Reshaping a minibinder for an acyl carrier protein

The target is an acyl carrier protein from Cyclobacteriaceae, or possibly one domain of it. The site is a largely helical surface, rich in aromatic side chains and bordered by acidic ones.

Target sequence: MNQQFTLLKKAAEVFHSYGISLSGARKNDHFIQKLNMDPIFINGLIFELEYQLQLFLQDEKLQKAATPKELIALFLEIPQDN

Starting binder, 88 residues: MSEREEELRRRLRRQIRVLKEARSSSGRERADALEELVDLIEEAAGDAEENLEARIDAALLYFRALALGGSPDEEARRAAREALERAQ

Backbone model:
């Protein structure tokens, strides 16, 4: 019921700690091309999401996400049934 | 121990590898900050099994400060080092 909201709230807090607000258009901006994030900070953001959400994703899936929205969608798709 | 802790240690080792590679392609000031971060993360991932999450939290304080400004807050750096020293 509120698990996806809890995960989204935690994810938003993580993105905020990296200077990314999810309340606007920036959640659709490419990490590198529009947000100008250094790849090392993108990787650290991913680690912190895995750490705070207690969900560990495979590198192949993570490499497909280019925007904050896409990355959050990967974590929210991770199983309710696991 | 817990599978969560094993996975966290594996992810920390991955981060160390990524940071070391980035250090070699960075300018001097950034490379020095990345080296300090690598040291903090290696200490967090290293010897002690106790307080793993507290040590990760301390390392993340430094990492977030670096990510936001490229110049970590002195208080964040001190807090991270003190937390790691107490955890050892």
């Amino acid at each position: 019921m509120n698990q996806q909201f809890t995960l989204l709230k935690k994810a938003a807090e993580v993105f905020h700690s990296y200077g990314i607000s999810l309340s606007g258009a920036r959640k659709n901006d490419h990490f590198i091309q529009k947000l100008n994030m250094d790849p090392i900070f993108i990787n650290g953001l991913i680690f912190e999401l895995e750490y705070q959400l207690q969900l560990f994703l495979q590198d192949e899936k993570l490499q497909k996400a280019a925007t904050p929205k896409e990355l959050i969608a990967l974590f929210l798709e991770i199983p309710q049934d696991n | 121990m817990s599978e969560r802790e094993e996975e966290l240690r594996r992810r920390l080792r991955r981060q160390i590898r990524v940071l070391k590679e980035a250090r070699s392609s960075s300018g001097r000031e950034r490379a020095d900050a990345l080296e300090e971060l690598v040291d903090l993360i290696e200490e967090a991932a290293g010897d002690a099994e106790e307080n793993l999450e507290a040590r990760i939290d301390a390392a993340l304080l430094y990492f977030r400060a670096l990510a936001l400004g490229g110049s970590p807050d002195e208080e964040a750096r001190r807090a991270a080092r003190e937390a790691l020293e107490r955890a050892q």

All structures here are modeled, and every effect on binding is a prediction rather than a measurement. Each candidate is built on, and compared with, the best design so far, called the working design. Substitutions are always in the binder.

1. In binder helix 1, R11 lies against target F47 and F56 and pairs with E50. In helix 3, F63 contacts target Y18, I40, F41 and G44. Does R11K/F63Y raise, lower or preserve predicted binding? It raises it, and both substitutions are kept. K11 retains the aromatic contacts and a hydrogen bond to target L57's backbone, and pairs with both E50 and D59. Y63 adds hydrogen bonds to the backbone of target I40 and G44. Either gain could be responsible.

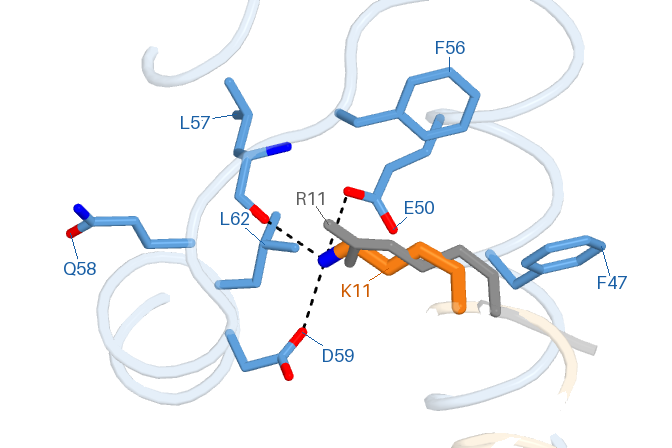
R11K near target F47, E50, F56 and D59, with the old side chain gray, the new one orange and target residues blue. Only one of the repeated predictions is pictured each time, with dashes for its possible hydrogen bonds; the text follows the consensus of the predictions, so the two can differ.

2. In helix 3, binder E53 hydrogen-bonds through its backbone to target Y51, while R64 rests on target Y18 and pairs with E48. Would E53R/R64Y change predicted binding? Yes, it is far weaker, with no reliable bound arrangement. Tyrosine cannot form the salt bridge, but the added charge at 53 may matter too.

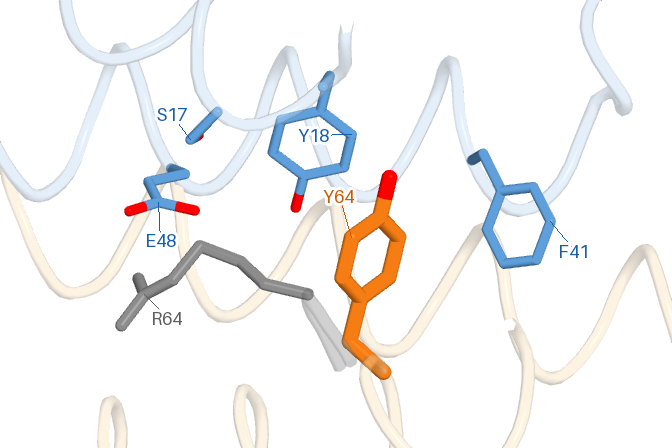
R64Y, overlaid on the earlier design's pose, near target S17, Y18, F41 and E48.

3. In helix 1, binder L8 sits against target F47, Y51 and F56, R14 engages target N43 and D59, and V18 touches N43. Is predicted binding better or worse with L8N/R14E/V18G? Much worse, and the model cannot place the binder confidently. Each change is suspect: asparagine is polar for an aromatic patch, glutamate may repel D59, and glycine tends to destabilize helices.

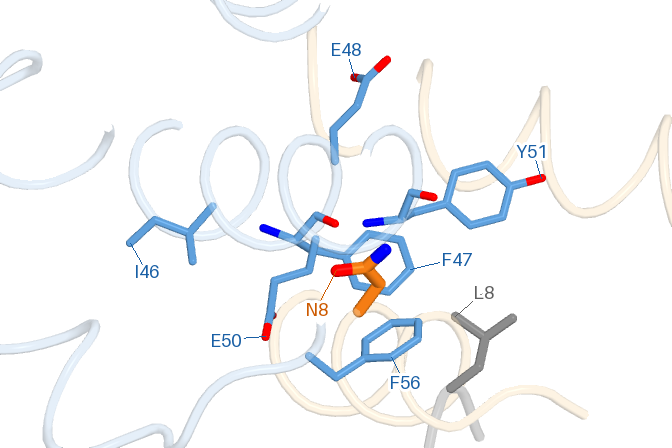
L8N, overlaid on the earlier design's pose, near target F47, Y51 and F56.

4. Binder E53 bonds to target Y51, and Y63 lies on target F41 and G44. True or false: E53D/Y63Q strengthens predicted binding? False; it weakens greatly, leaving no dependable complex. Aspartate keeps the charge at 53, so losing the broad ring at 63 seems the likelier cause.

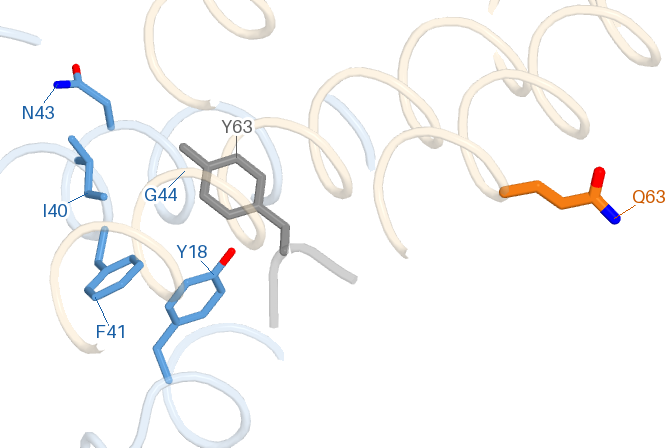
Y63Q, overlaid on the earlier design's pose, near target I40, F41 and G44.

5. Binder R14 reaches target N43 and D59, and L68 in helix 3 touches target Y18. What is the predicted verdict on R14Y/L68A: tighter, looser or the same? Far looser, with no trustworthy placement. Removing a positive charge beside the acidic D59 may be costly, although alanine also offers Y18 less surface.

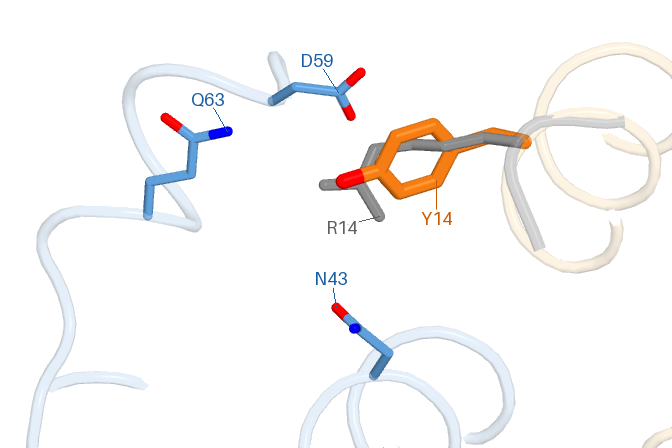
R14Y near target N43, D59 and Q63.

6. In helix 3, binder L60 covers target F47, E48 and Y51, and R64 meets Y18 and E48. Does L60M/R64L raise, lower or preserve predicted binding? It roughly preserves it, and the working design stays. M60 loses Y51, while L64 gives up the salt bridge and lies against target S17 and Y18. That bridge therefore appears dispensable, at least in this pairing.

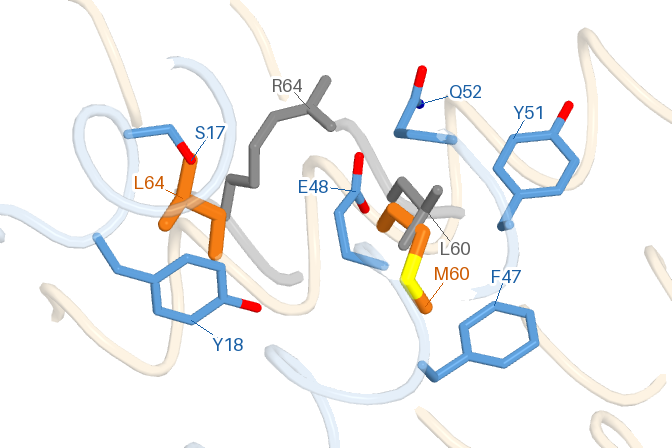
L60M/R64L near target S17, Y18, F47, E48 and Y51.

7. Binder L8 nestles among target F47, Y51 and F56, whereas L19, also in helix 1, only grazes target I40. Would L8F/L19A alter predicted binding? Yes, it becomes far weaker, and no convincing complex emerges. Phenylalanine may be too bulky for the space leucine fills, though trimming L19 could also undermine the binder's fold.

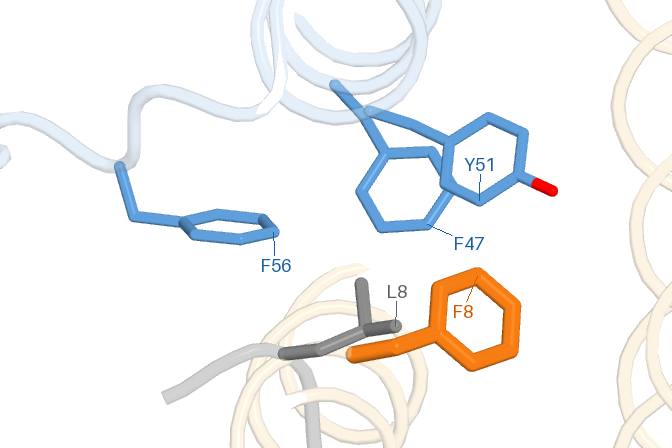
L8F near target F47, Y51 and F56.

8. Binder R4, early in helix 1, brushes target Q54 and F56, E53 bonds to target Y51, and L68 touches Y18. Does predicted binding get worse or better with R4V/E53N/L68S? Better, and all three are carried forward. V4 settles against F56, N53 keeps the backbone bond and also lies against Y51, and S68 has no lasting contact. Closer contact with the aromatic rings may help, but no single substitution can be credited.

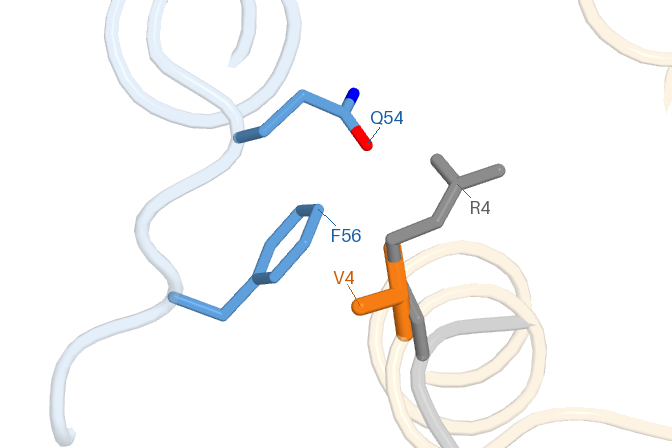
R4V near target Q54 and F56.

9. Binder L34 in helix 2 skims target I40, and D57 in helix 3 hydrogen-bonds to target Y51. True or false: L34I/D57I strengthens predicted binding? False; it weakens. I34 gains contact with I40, but I57 hardly reaches Y51, and binder Y63 loses its hold on I40. The tyrosine's hydroxyl probably prefers a polar partner at 57.

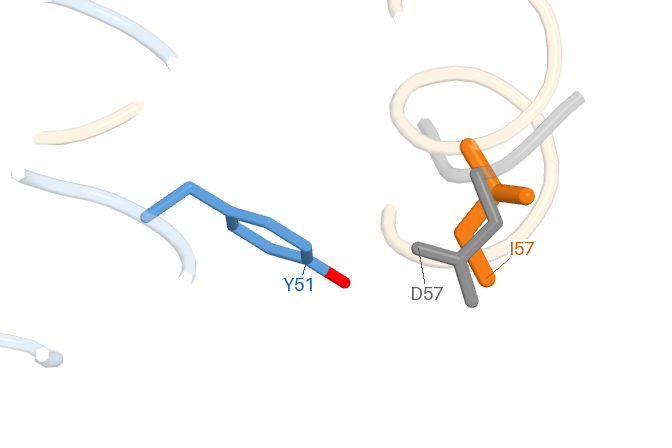
D57I near target Y51.

10. Binder V4 contacts target F56, and Y63 bonds to the backbone of target I40 and G44. Is V4R/Y63F predicted to bind tighter, looser or the same? Looser. R4 touches target Q54 and F56, and F63 lies against Y18, F41 and G44. Phenylalanine lacks the hydroxyl needed for the backbone bonds, a plausible source of the loss.

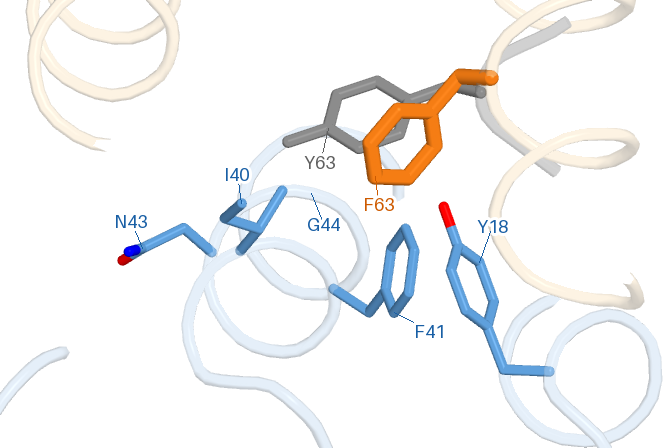
Y63F near target Y18, I40, F41 and G44.

11. Binder E3 in helix 1 and E36 in helix 2 make no sustained contact with the target. Does E3R/E36Y raise, lower or preserve predicted binding? It raises it, and both join the working design. Neither new side chain engages the target, so contacts do not explain the gain. A less negative binder might suit this acidic site.

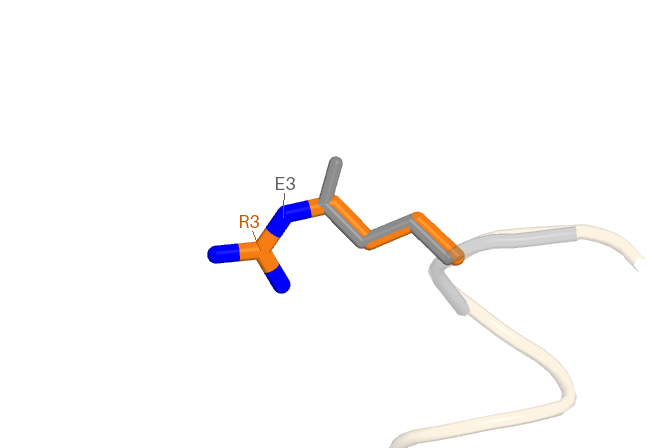
E3R, with no target residue close enough to draw.

12. Binder Q15 in helix 1 rests on target F47, and L66 in helix 3 on target F41. Would Q15M/L66V make any difference to predicted binding? Yes, it is much weaker. M15 still touches F47, but V66 falls short of F41, and binder Y63 loses that contact too. This suggests that covering F41 takes leucine's reach, though methionine is not cleared.

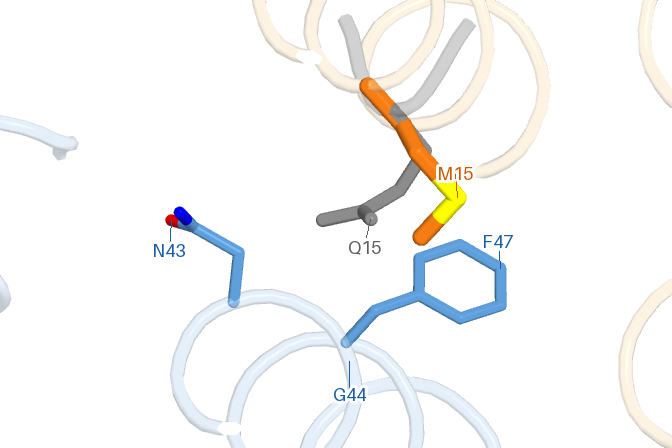
Q15M near target N43, G44 and F47.

13. Binder A48 is in a loop with no regular target contact, while N53 sits against target Y51. Is predicted binding worse or better with A48E/N53D? Most likely neither, so the pair is not kept. The new glutamate stays clear of the target, and D53 loses the packing on Y51 but retains the backbone bond. This tolerance points further toward Y63Q as the problem in candidate 4.

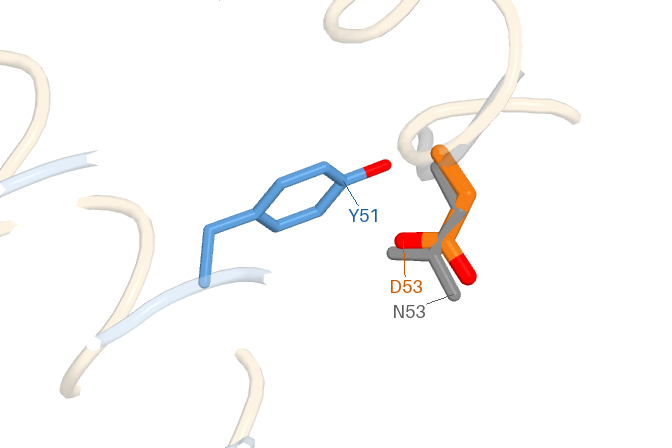
N53D near target Y51.

14. Binder V4 and E7, a helical turn apart, both touch target F56. True or false: V4R/E7R strengthens predicted binding? False; it is essentially unchanged, and the working design stands. Both arginines contact F56, and R4 also reaches target Q54. This edge seems permissive, which makes Y63F the likelier liability in candidate 10.

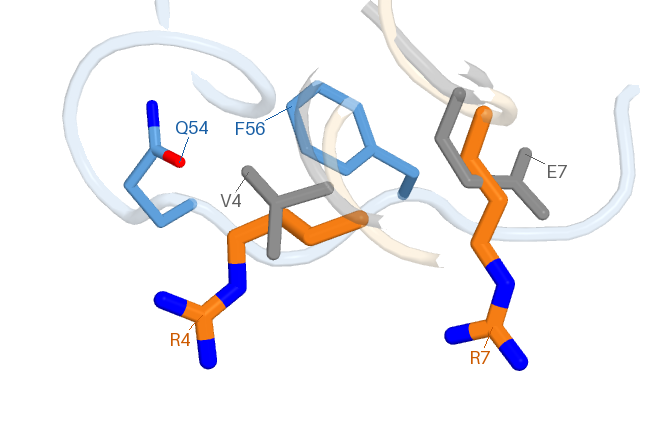
V4R/E7R near target Q54 and F56.

15. Binder K11 pairs with target E50 and D59 and bonds to L57's backbone, while L19 contacts target I40. What is the predicted verdict on K11L/L19F? Far looser. F19 still meets I40, and L11 lies against target F47, E50, Y51 and F56, but lysine's salt bridges and hydrogen bond are gone. Hydrophobic contact apparently cannot replace them, although the bulk of F19 may contribute.

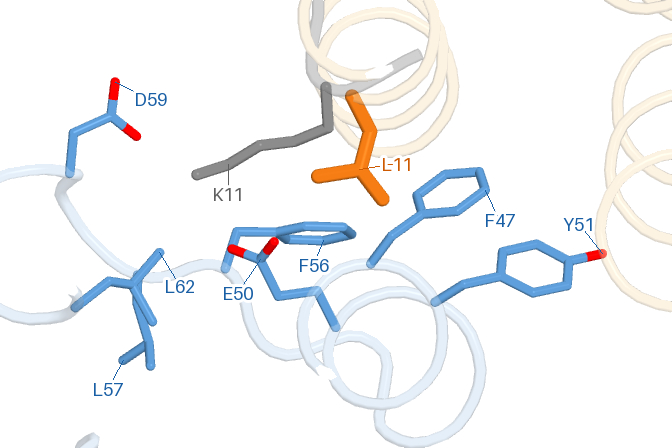
K11L near target F47, E50, Y51, F56, L57 and D59.

16. Binder Q15 lies on target F47, and S68 is just within reach of target S17. Does Q15N/S68N raise, lower or preserve predicted binding? It more or less preserves it, and is not adopted. N15 keeps F47 and bonds to target N43, while N68 bonds to S17's backbone. The new hydrogen bonds may merely replace ones made with water.

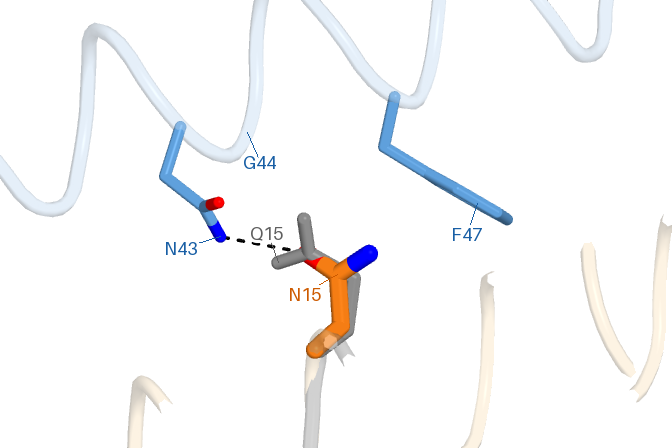
Q15N near target N43, G44 and F47.

17. Binder V4 touches target F56, R30 in helix 2 pairs with target D38, and N53 meets target Y51. Would V4R/R30M/N53D shift predicted binding? Yes, it is far weaker, and the binder's placement becomes uncertain. V4R and N53D are each tolerated in other candidates, so the lost salt bridge at 30 is the leading suspect.

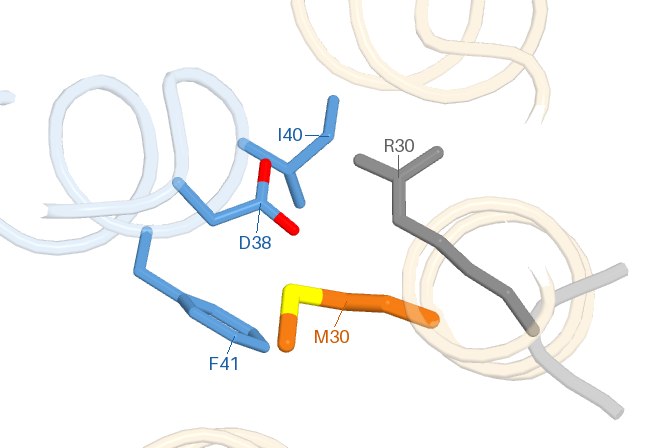
R30M, overlaid on the earlier design's pose, near target D38, I40 and F41.

The best design is candidate 11, carrying E3R/R4V/R11K/E36Y/E53N/F63Y/L68S. It has a confidently modeled interface and is predicted to bind far better than the starting binder.

Final sequence: MSRVEEELRRKLRRQIRVLKEARSSSGRERADALEYLVDLIEEAAGDAEENLNARIDAALLYYRALASGGSPDEEARRAAREALERAQ

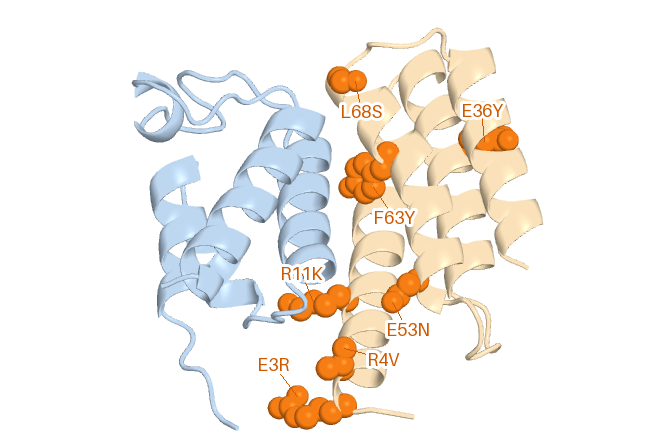
The final complex, with the target pale blue, the binder pale orange and side chains that differ from the start as orange spheres.

The predictions favor a hydrophobic center ringed by polar anchors, though paired substitutions leave individual roles inferred. Binder L8, L12, I56 and L60 cover the aromatic patch around target F47, with D57 as a polar partner for Y51. Tyrosine at binder 63 supplies both a ring and a hydroxyl for the target's I40 to G44 stretch, while L66 and A67 cover F41. Positive side chains at binder 11, 14 and 30 match target E50, D59 and D38.

Binder positions 4, 7, 53, 64 and 68 accept some variety. The models discourage removing those positive anchors, putting a polar or bulkier residue at 8, making 57 hydrophobic, giving up the tyrosine at 63 or shortening 66.